Q: The target is a flowering-plant UDP-3-O-acyl-N-acetylglucosamine deacetylase: MASIASKFRSSALISWKSTGKLQQTLAGCIERTGVALHSGKVSTVKIWPHFAGEGRWFDFRSNLIPASIDFVEQSPLCTTLLKDGLRIRTVEHLLSALEASGVDNCRIEIDNLDGEDKDVEVPIFDGSAREWVEAIEKVGLEIAKDSRGNDCEKIAPYLNEPVHFWHIDSFVVAFPSPKVHVTFGIDFPQVPAVGCQWFSSSLSDDSVYKRQIAPARTFCIYEEVEKMRNAGLIKGGSLENALVCSMGKGWLNPPLRFNDEPARHKALDLIGDLSVFARSGSQGLPVAHIVAYKSGHALHADFVRQISS

The starting design is a 69-residue minibinder: MKKKFKSLTKVFLKRAIKIIRDLLDNYEKELKKATDKDGIERFSKSIDIMEKILKFLEELYEELVEEEE

How does it sit?

A: All structures and binding effects here are computed predictions, not measurements. Two helices lie across the target's strands and loops. Binder Phe12 rests on target His164 and Trp166, while binder Ser46, Ile49 and Met50 gather around target Trp198. Throughout, residues numbered above 69 are the target's, and the rest are the binder's.

Q: Take threonine in place of Phe12, which touches His164, Trp166, Phe171 and Val173, and phenylalanine in place of Leu23, which meets Asp187 and Tyr293. Does that damage binding?

A: It does; predicted binding suffers badly. No reliable pose emerges, so contacts cannot explain the loss.

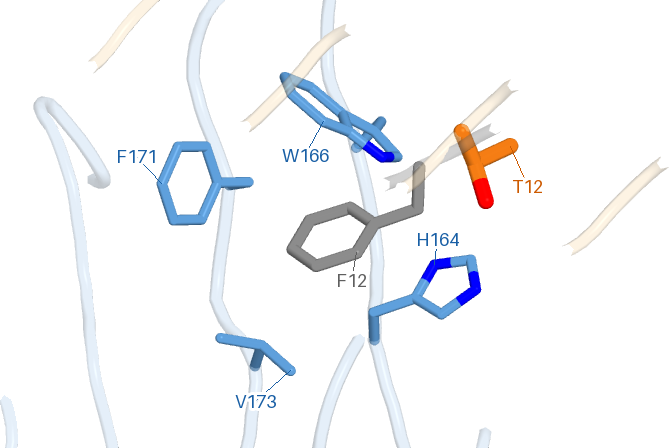
Threonine (orange) in place of Phe12 (gray), overlaid on the earlier pose, with target His164, Trp166, Phe171 and Val173 in blue. In every panel, a dashed line is a polar contact in that particular model; the text goes by what most predictions agree on, which may be fewer bonds.

Q: How would you classify methionine in place of Ile19, which contacts Trp166 and Tyr293, with isoleucine in place of Ser46, which hydrogen-bonds to Trp198's backbone?

A: Strongly affinity-reducing, by prediction. The placement is uncertain, but isoleucine is bulkier than serine and lacks its hydroxyl, so it may fit poorly against that backbone.

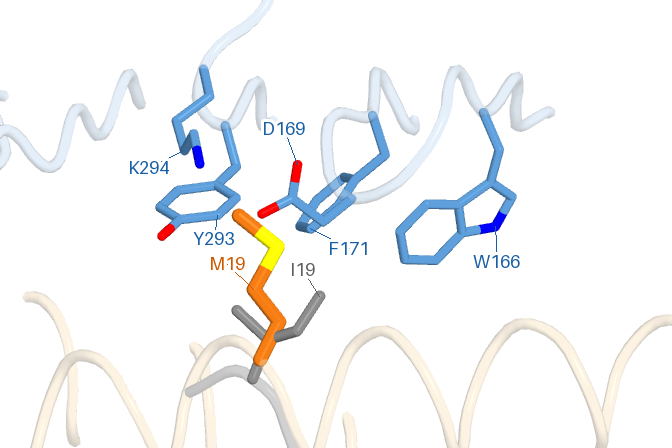
Methionine in place of Ile19, overlaid on the earlier pose near target Trp166 and Tyr293.

Q: Consider lysine in place of both Phe5 and Arg15, aspartate in place of Arg42, and arginine in place of Glu67. Phe5 touches Glu161, both original arginines hydrogen-bond to target backbone, and Glu67 has no lasting partner. Does binding drop?

A: Yes, predicted binding drops steeply. The candidate has no dependable pose, and no single change can be blamed.

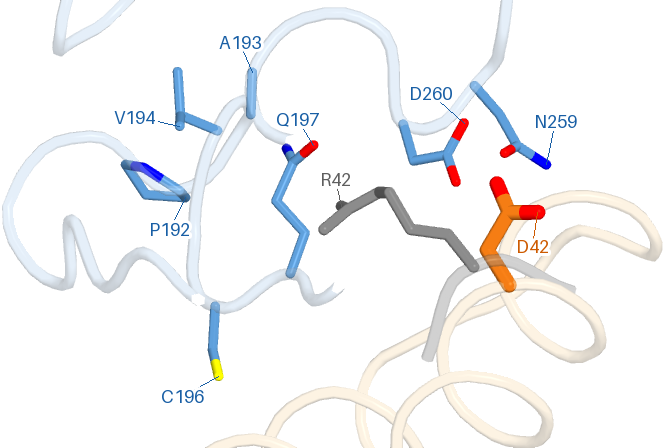
Aspartate in place of Arg42, overlaid on the earlier pose near target Val194, Cys196 and Asn259.

Q: Is there harm in tyrosine in place of Asp38, which grazes Asn259, plus tryptophan in place of Lys45, which forms a salt bridge with Asp260?

A: There is; modelled binding suffers. Tyr38 hydrogen-bonds to Asn259's backbone, but Trp45 only brushes Trp198 and Asp260. The lost charge pair probably outweighs the new bond.

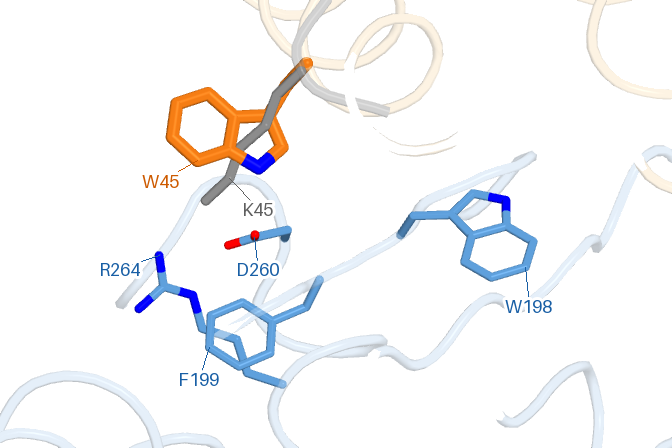
Tryptophan in place of Lys45, beside target Trp198, Asp260 and Arg264.

Q: Classify asparagine in place of Leu23, which lies against Asp187 and Tyr293, with aspartate in place of Arg42, which bonds to the backbone of Val194 and Cys196.

A: Strongly affinity-reducing in the prediction. Asn23 hydrogen-bonds to Tyr293 and Asp42 to Asn259, but Tyr27 loses its bond to Asp187, and Ser46 its packing against Gln197 and Trp198. The new polar contacts apparently fail to compensate.

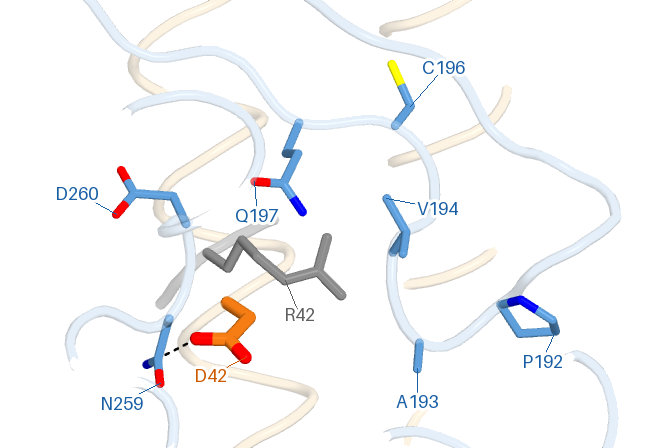
Aspartate in place of Arg42, beside target Val194, Cys196 and Asn259.

Q: Does binding fall with serine in place of Phe12, on the aromatic patch, and glutamate in place of Arg15, which rests on Trp166 and bonds to Ile168's backbone?

A: Yes, it is expected to fall sharply. No trustworthy pose results, though both changes plausibly remove cover from Trp166.

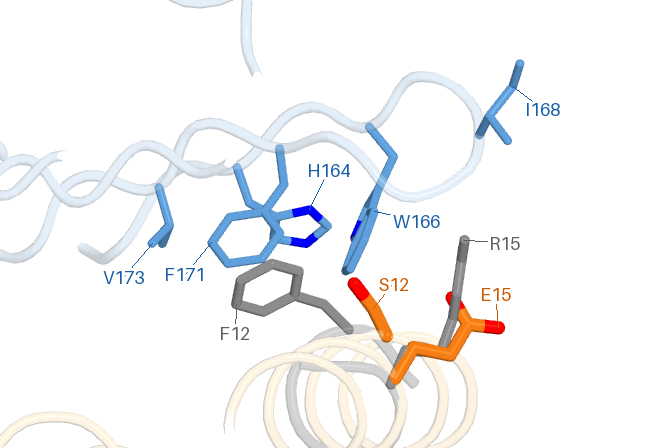
Serine in place of Phe12 and glutamate in place of Arg15, overlaid on the earlier pose near target Trp166 and Ile168.

Q: Take valine in place of Ala16, which touches Trp166, and tyrosine in place of Phe43, which skims Cys196. Do they hurt?

A: They do; computed binding suffers greatly. Val16 keeps Trp166 and Tyr43 settles against Cys196, but Leu23 and Tyr27 lose contacts with Asp187, and Tyr27 gains Gln197 and Trp198. The added bulk may shift the first helix.

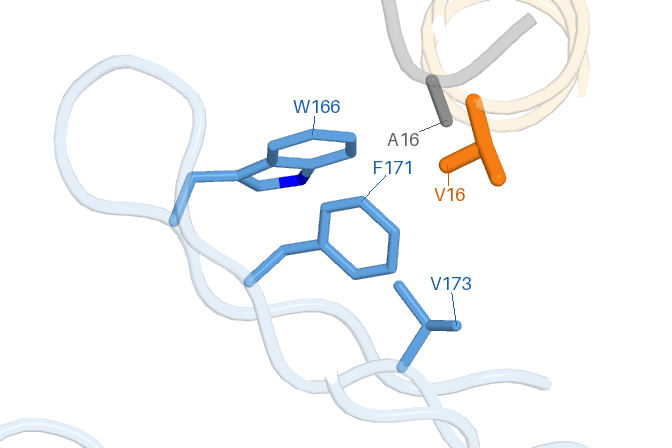
Valine in place of Ala16, beside target Trp166, Phe171 and Val173.

Q: How do you class serine in place of Thr9, which grazes His164, with tyrosine in place of Leu60, which contacts Phe175?

A: Affinity-enhancing, by prediction, so this candidate becomes the incumbent, the base for further changes. Ser9 still only grazes His164, while Tyr60 spans Phe175 and Pro162. Its ring may cover that nonpolar surface better, although neither change is isolated. Elsewhere, Ile53 trades Trp198 for Val291.

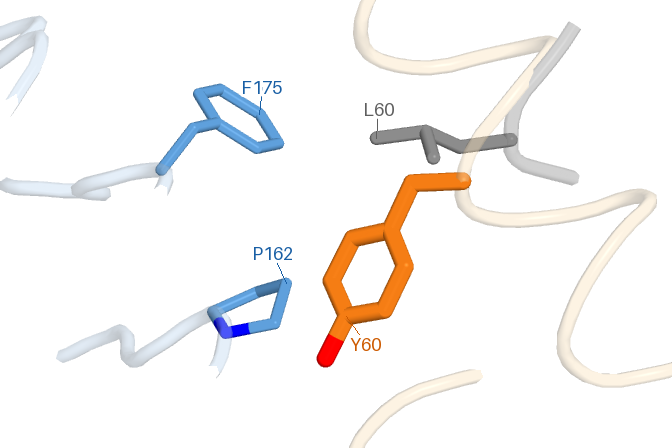
Tyrosine in place of Leu60, beside target Pro162 and Phe175.

Q: Now put leucine in place of Phe12, tyrosine in place of Arg15, serine in place of Glu41 and arginine in place of Ile53. Phe12 and Arg15 share Trp166, Glu41 brushes Asn259, and Ile53 meets Thr183 and Val291. Does binding drop?

A: Yes, predicted binding falls far below the incumbent's, with no convincing pose. A charge at the largely nonpolar site of Ile53 is one possible cause.

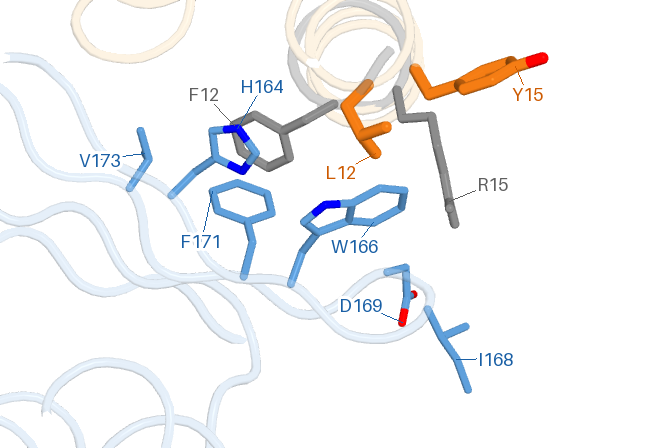
Leucine in place of Phe12 and tyrosine in place of Arg15, overlaid on the earlier pose near target His164, Trp166 and Ile168.

Q: Is binding damaged by leucine in place of Phe12, on the aromatic patch, with lysine in place of Phe56, which touches Phe175?

A: It isn't; modelled binding is stable, and the incumbent stays. Leu12 keeps His164 and Trp166 but gives up Phe171 and Val173. Lys56 retains Phe175 and hydrogen-bonds to His289, so losses and gains may balance.

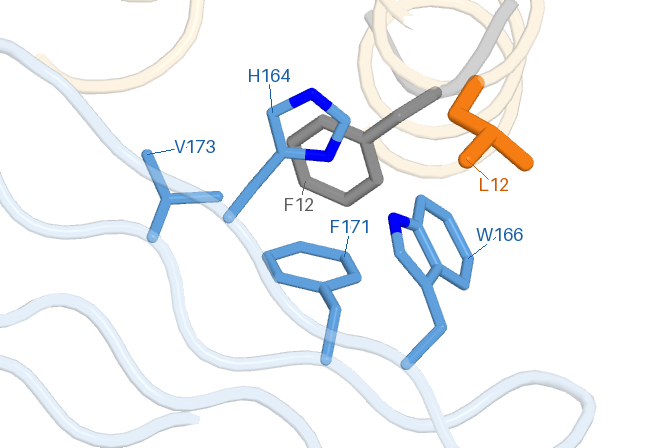
Leucine in place of Phe12, beside target His164, Trp166, Phe171 and Val173.

Q: Classify aspartate in place of Ser9, valine in place of Leu23, alanine in place of Ile49 and methionine in place of Phe56. Ser9 skims His164, Leu23 meets Asp187 and Tyr293, Ile49 covers Trp198 through Ser200, and Phe56 touches Phe175.

A: Strongly affinity-reducing, as computed. Met56 adds His289, but Val23 merely brushes Cys196, Ala49 has no stable partner, and Ser46 loses its bond to Trp198. The shorter side chains at 23 and 49 probably leave gaps.

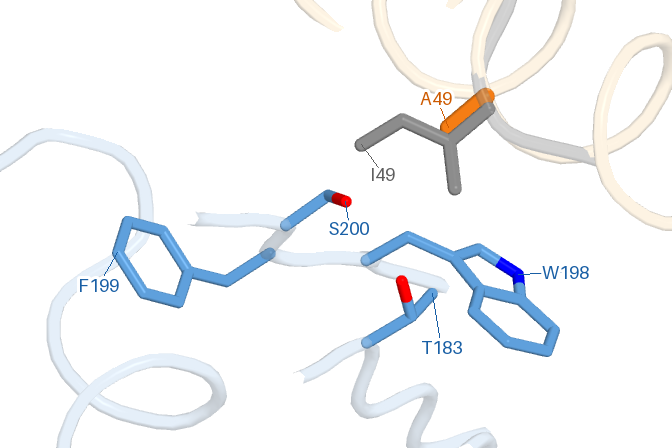
Alanine in place of Ile49, beside target Trp198, Phe199 and Ser200.

Q: Consider isoleucine in place of Leu13, arginine in place of Asn26, valine in place of Ile53 and lysine in place of Phe56. Leu13 and Asn26 lack lasting contacts, Ile53 meets Thr183 and Val291, and Phe56 meets Phe175. Does binding drop?

A: No, predicted binding climbs, making this the incumbent. Ile13 reaches His164, Arg26 forms a salt bridge with Asp187, Val53 keeps Val291, and Lys56 lies along Phe175 while hydrogen-bonding to His289. Recruiting idle positions probably helps, but the credit cannot be divided.

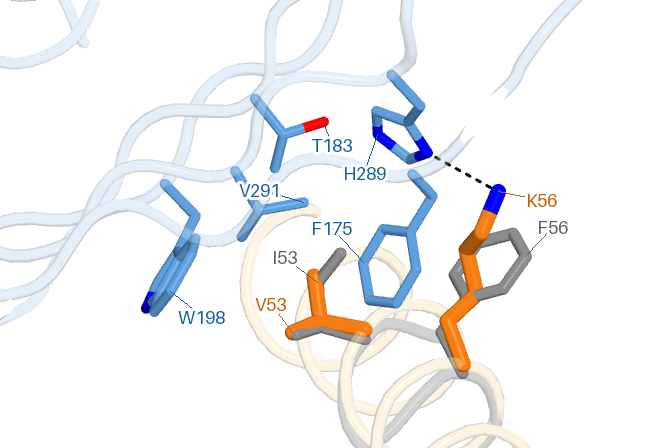
Valine in place of Ile53 and lysine in place of Phe56, beside target Phe175, His289 and Val291.

Q: Take glutamate in place of Ile13, histidine in place of Leu23, tyrosine in place of Arg26 and phenylalanine in place of Tyr27. Ile13 touches His164, Leu23 and Arg26 engage Asp187, and Tyr27 bonds to Cys196's backbone. Does this do damage?

A: It does; expected binding suffers heavily. His23 hydrogen-bonds to Trp198 and Tyr293, and Tyr26 and Phe27 rest on Cys196, but Glu13 disengages. Losing the salt bridge and the backbone bond likely adds to the cost.

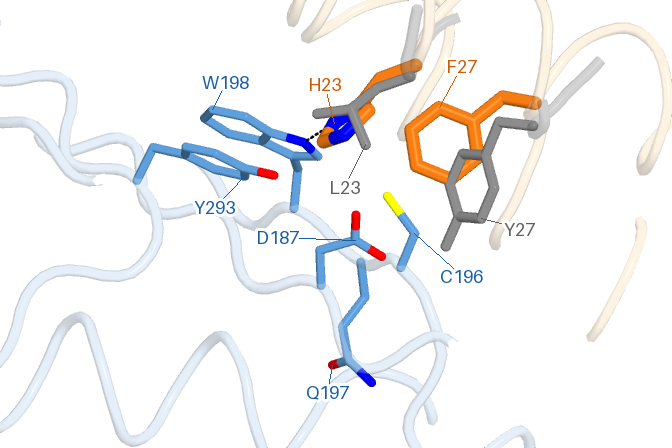
Histidine in place of Leu23 and phenylalanine in place of Tyr27, beside target Asp187, Cys196, Trp198 and Tyr293.

Q: How would you classify leucine in place of Phe12, now on His164 and Trp166, with aspartate in place of Arg42, which bonds to Val194's backbone and touches Gln197 and Asn259?

A: Neutral, by prediction, so the incumbent stays. Leu12 keeps both partners, and Asp42 hydrogen-bonds to Asn259. Earlier losses involving Asp42 may therefore reflect the accompanying changes, or this incumbent may tolerate it better.

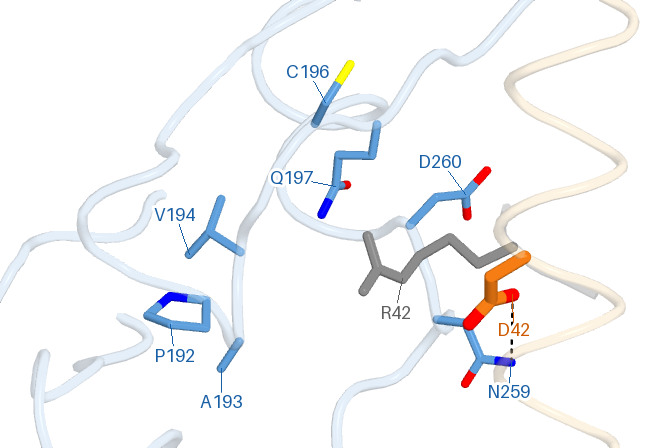
Aspartate in place of Arg42, beside target Val194, Gln197 and Asn259.

Q: Which design comes out best?

A: The incumbent, predicted to bind far better than the start. It carries Ser9, Ile13, Arg26, Val53, Lys56 and Tyr60: MKKKFKSLSKVFIKRAIKIIRDLLDRYEKELKKATDKDGIERFSKSIDIMEKVLKKLEEYYEELVEEEE

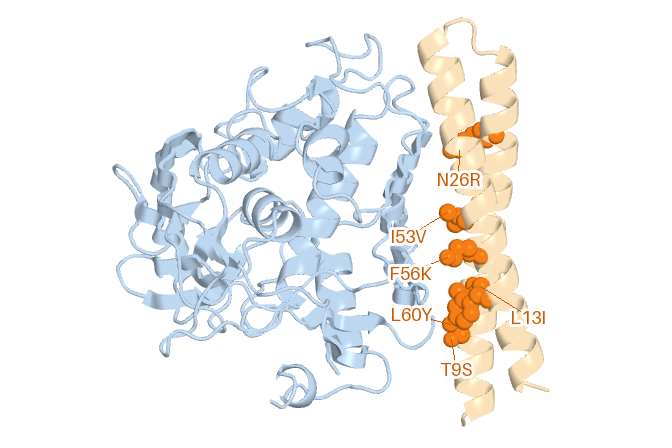
The final complex, with the target pale blue, the binder pale orange and side chains differing from the start as orange spheres.

Q: What does this target want from a binder?

A: The predictions favor nonpolar cover for its strands: phenylalanine or leucine at binder position 12 over His164 and Trp166, Ile13 alongside, Leu23 against Tyr293, Ile49 on Trp198, valine or isoleucine at 53, and Tyr60 over Pro162 and Phe175.

Around that, they favor matched polar partners: Arg26 with Asp187, Lys45 with Asp260, Lys56 with His289, and hydrogen bonds to target backbone from Arg15, Tyr27 and Ser46. Position 42 can accept aspartate in the best design's setting.

They disfavor candidates with small polar residues at 12, substitutes for Leu23, extra bulk at 16 or 46, tryptophan at 45, alanine at 49 or arginine at 53. Because every candidate combines changes, each of these preferences is an inference.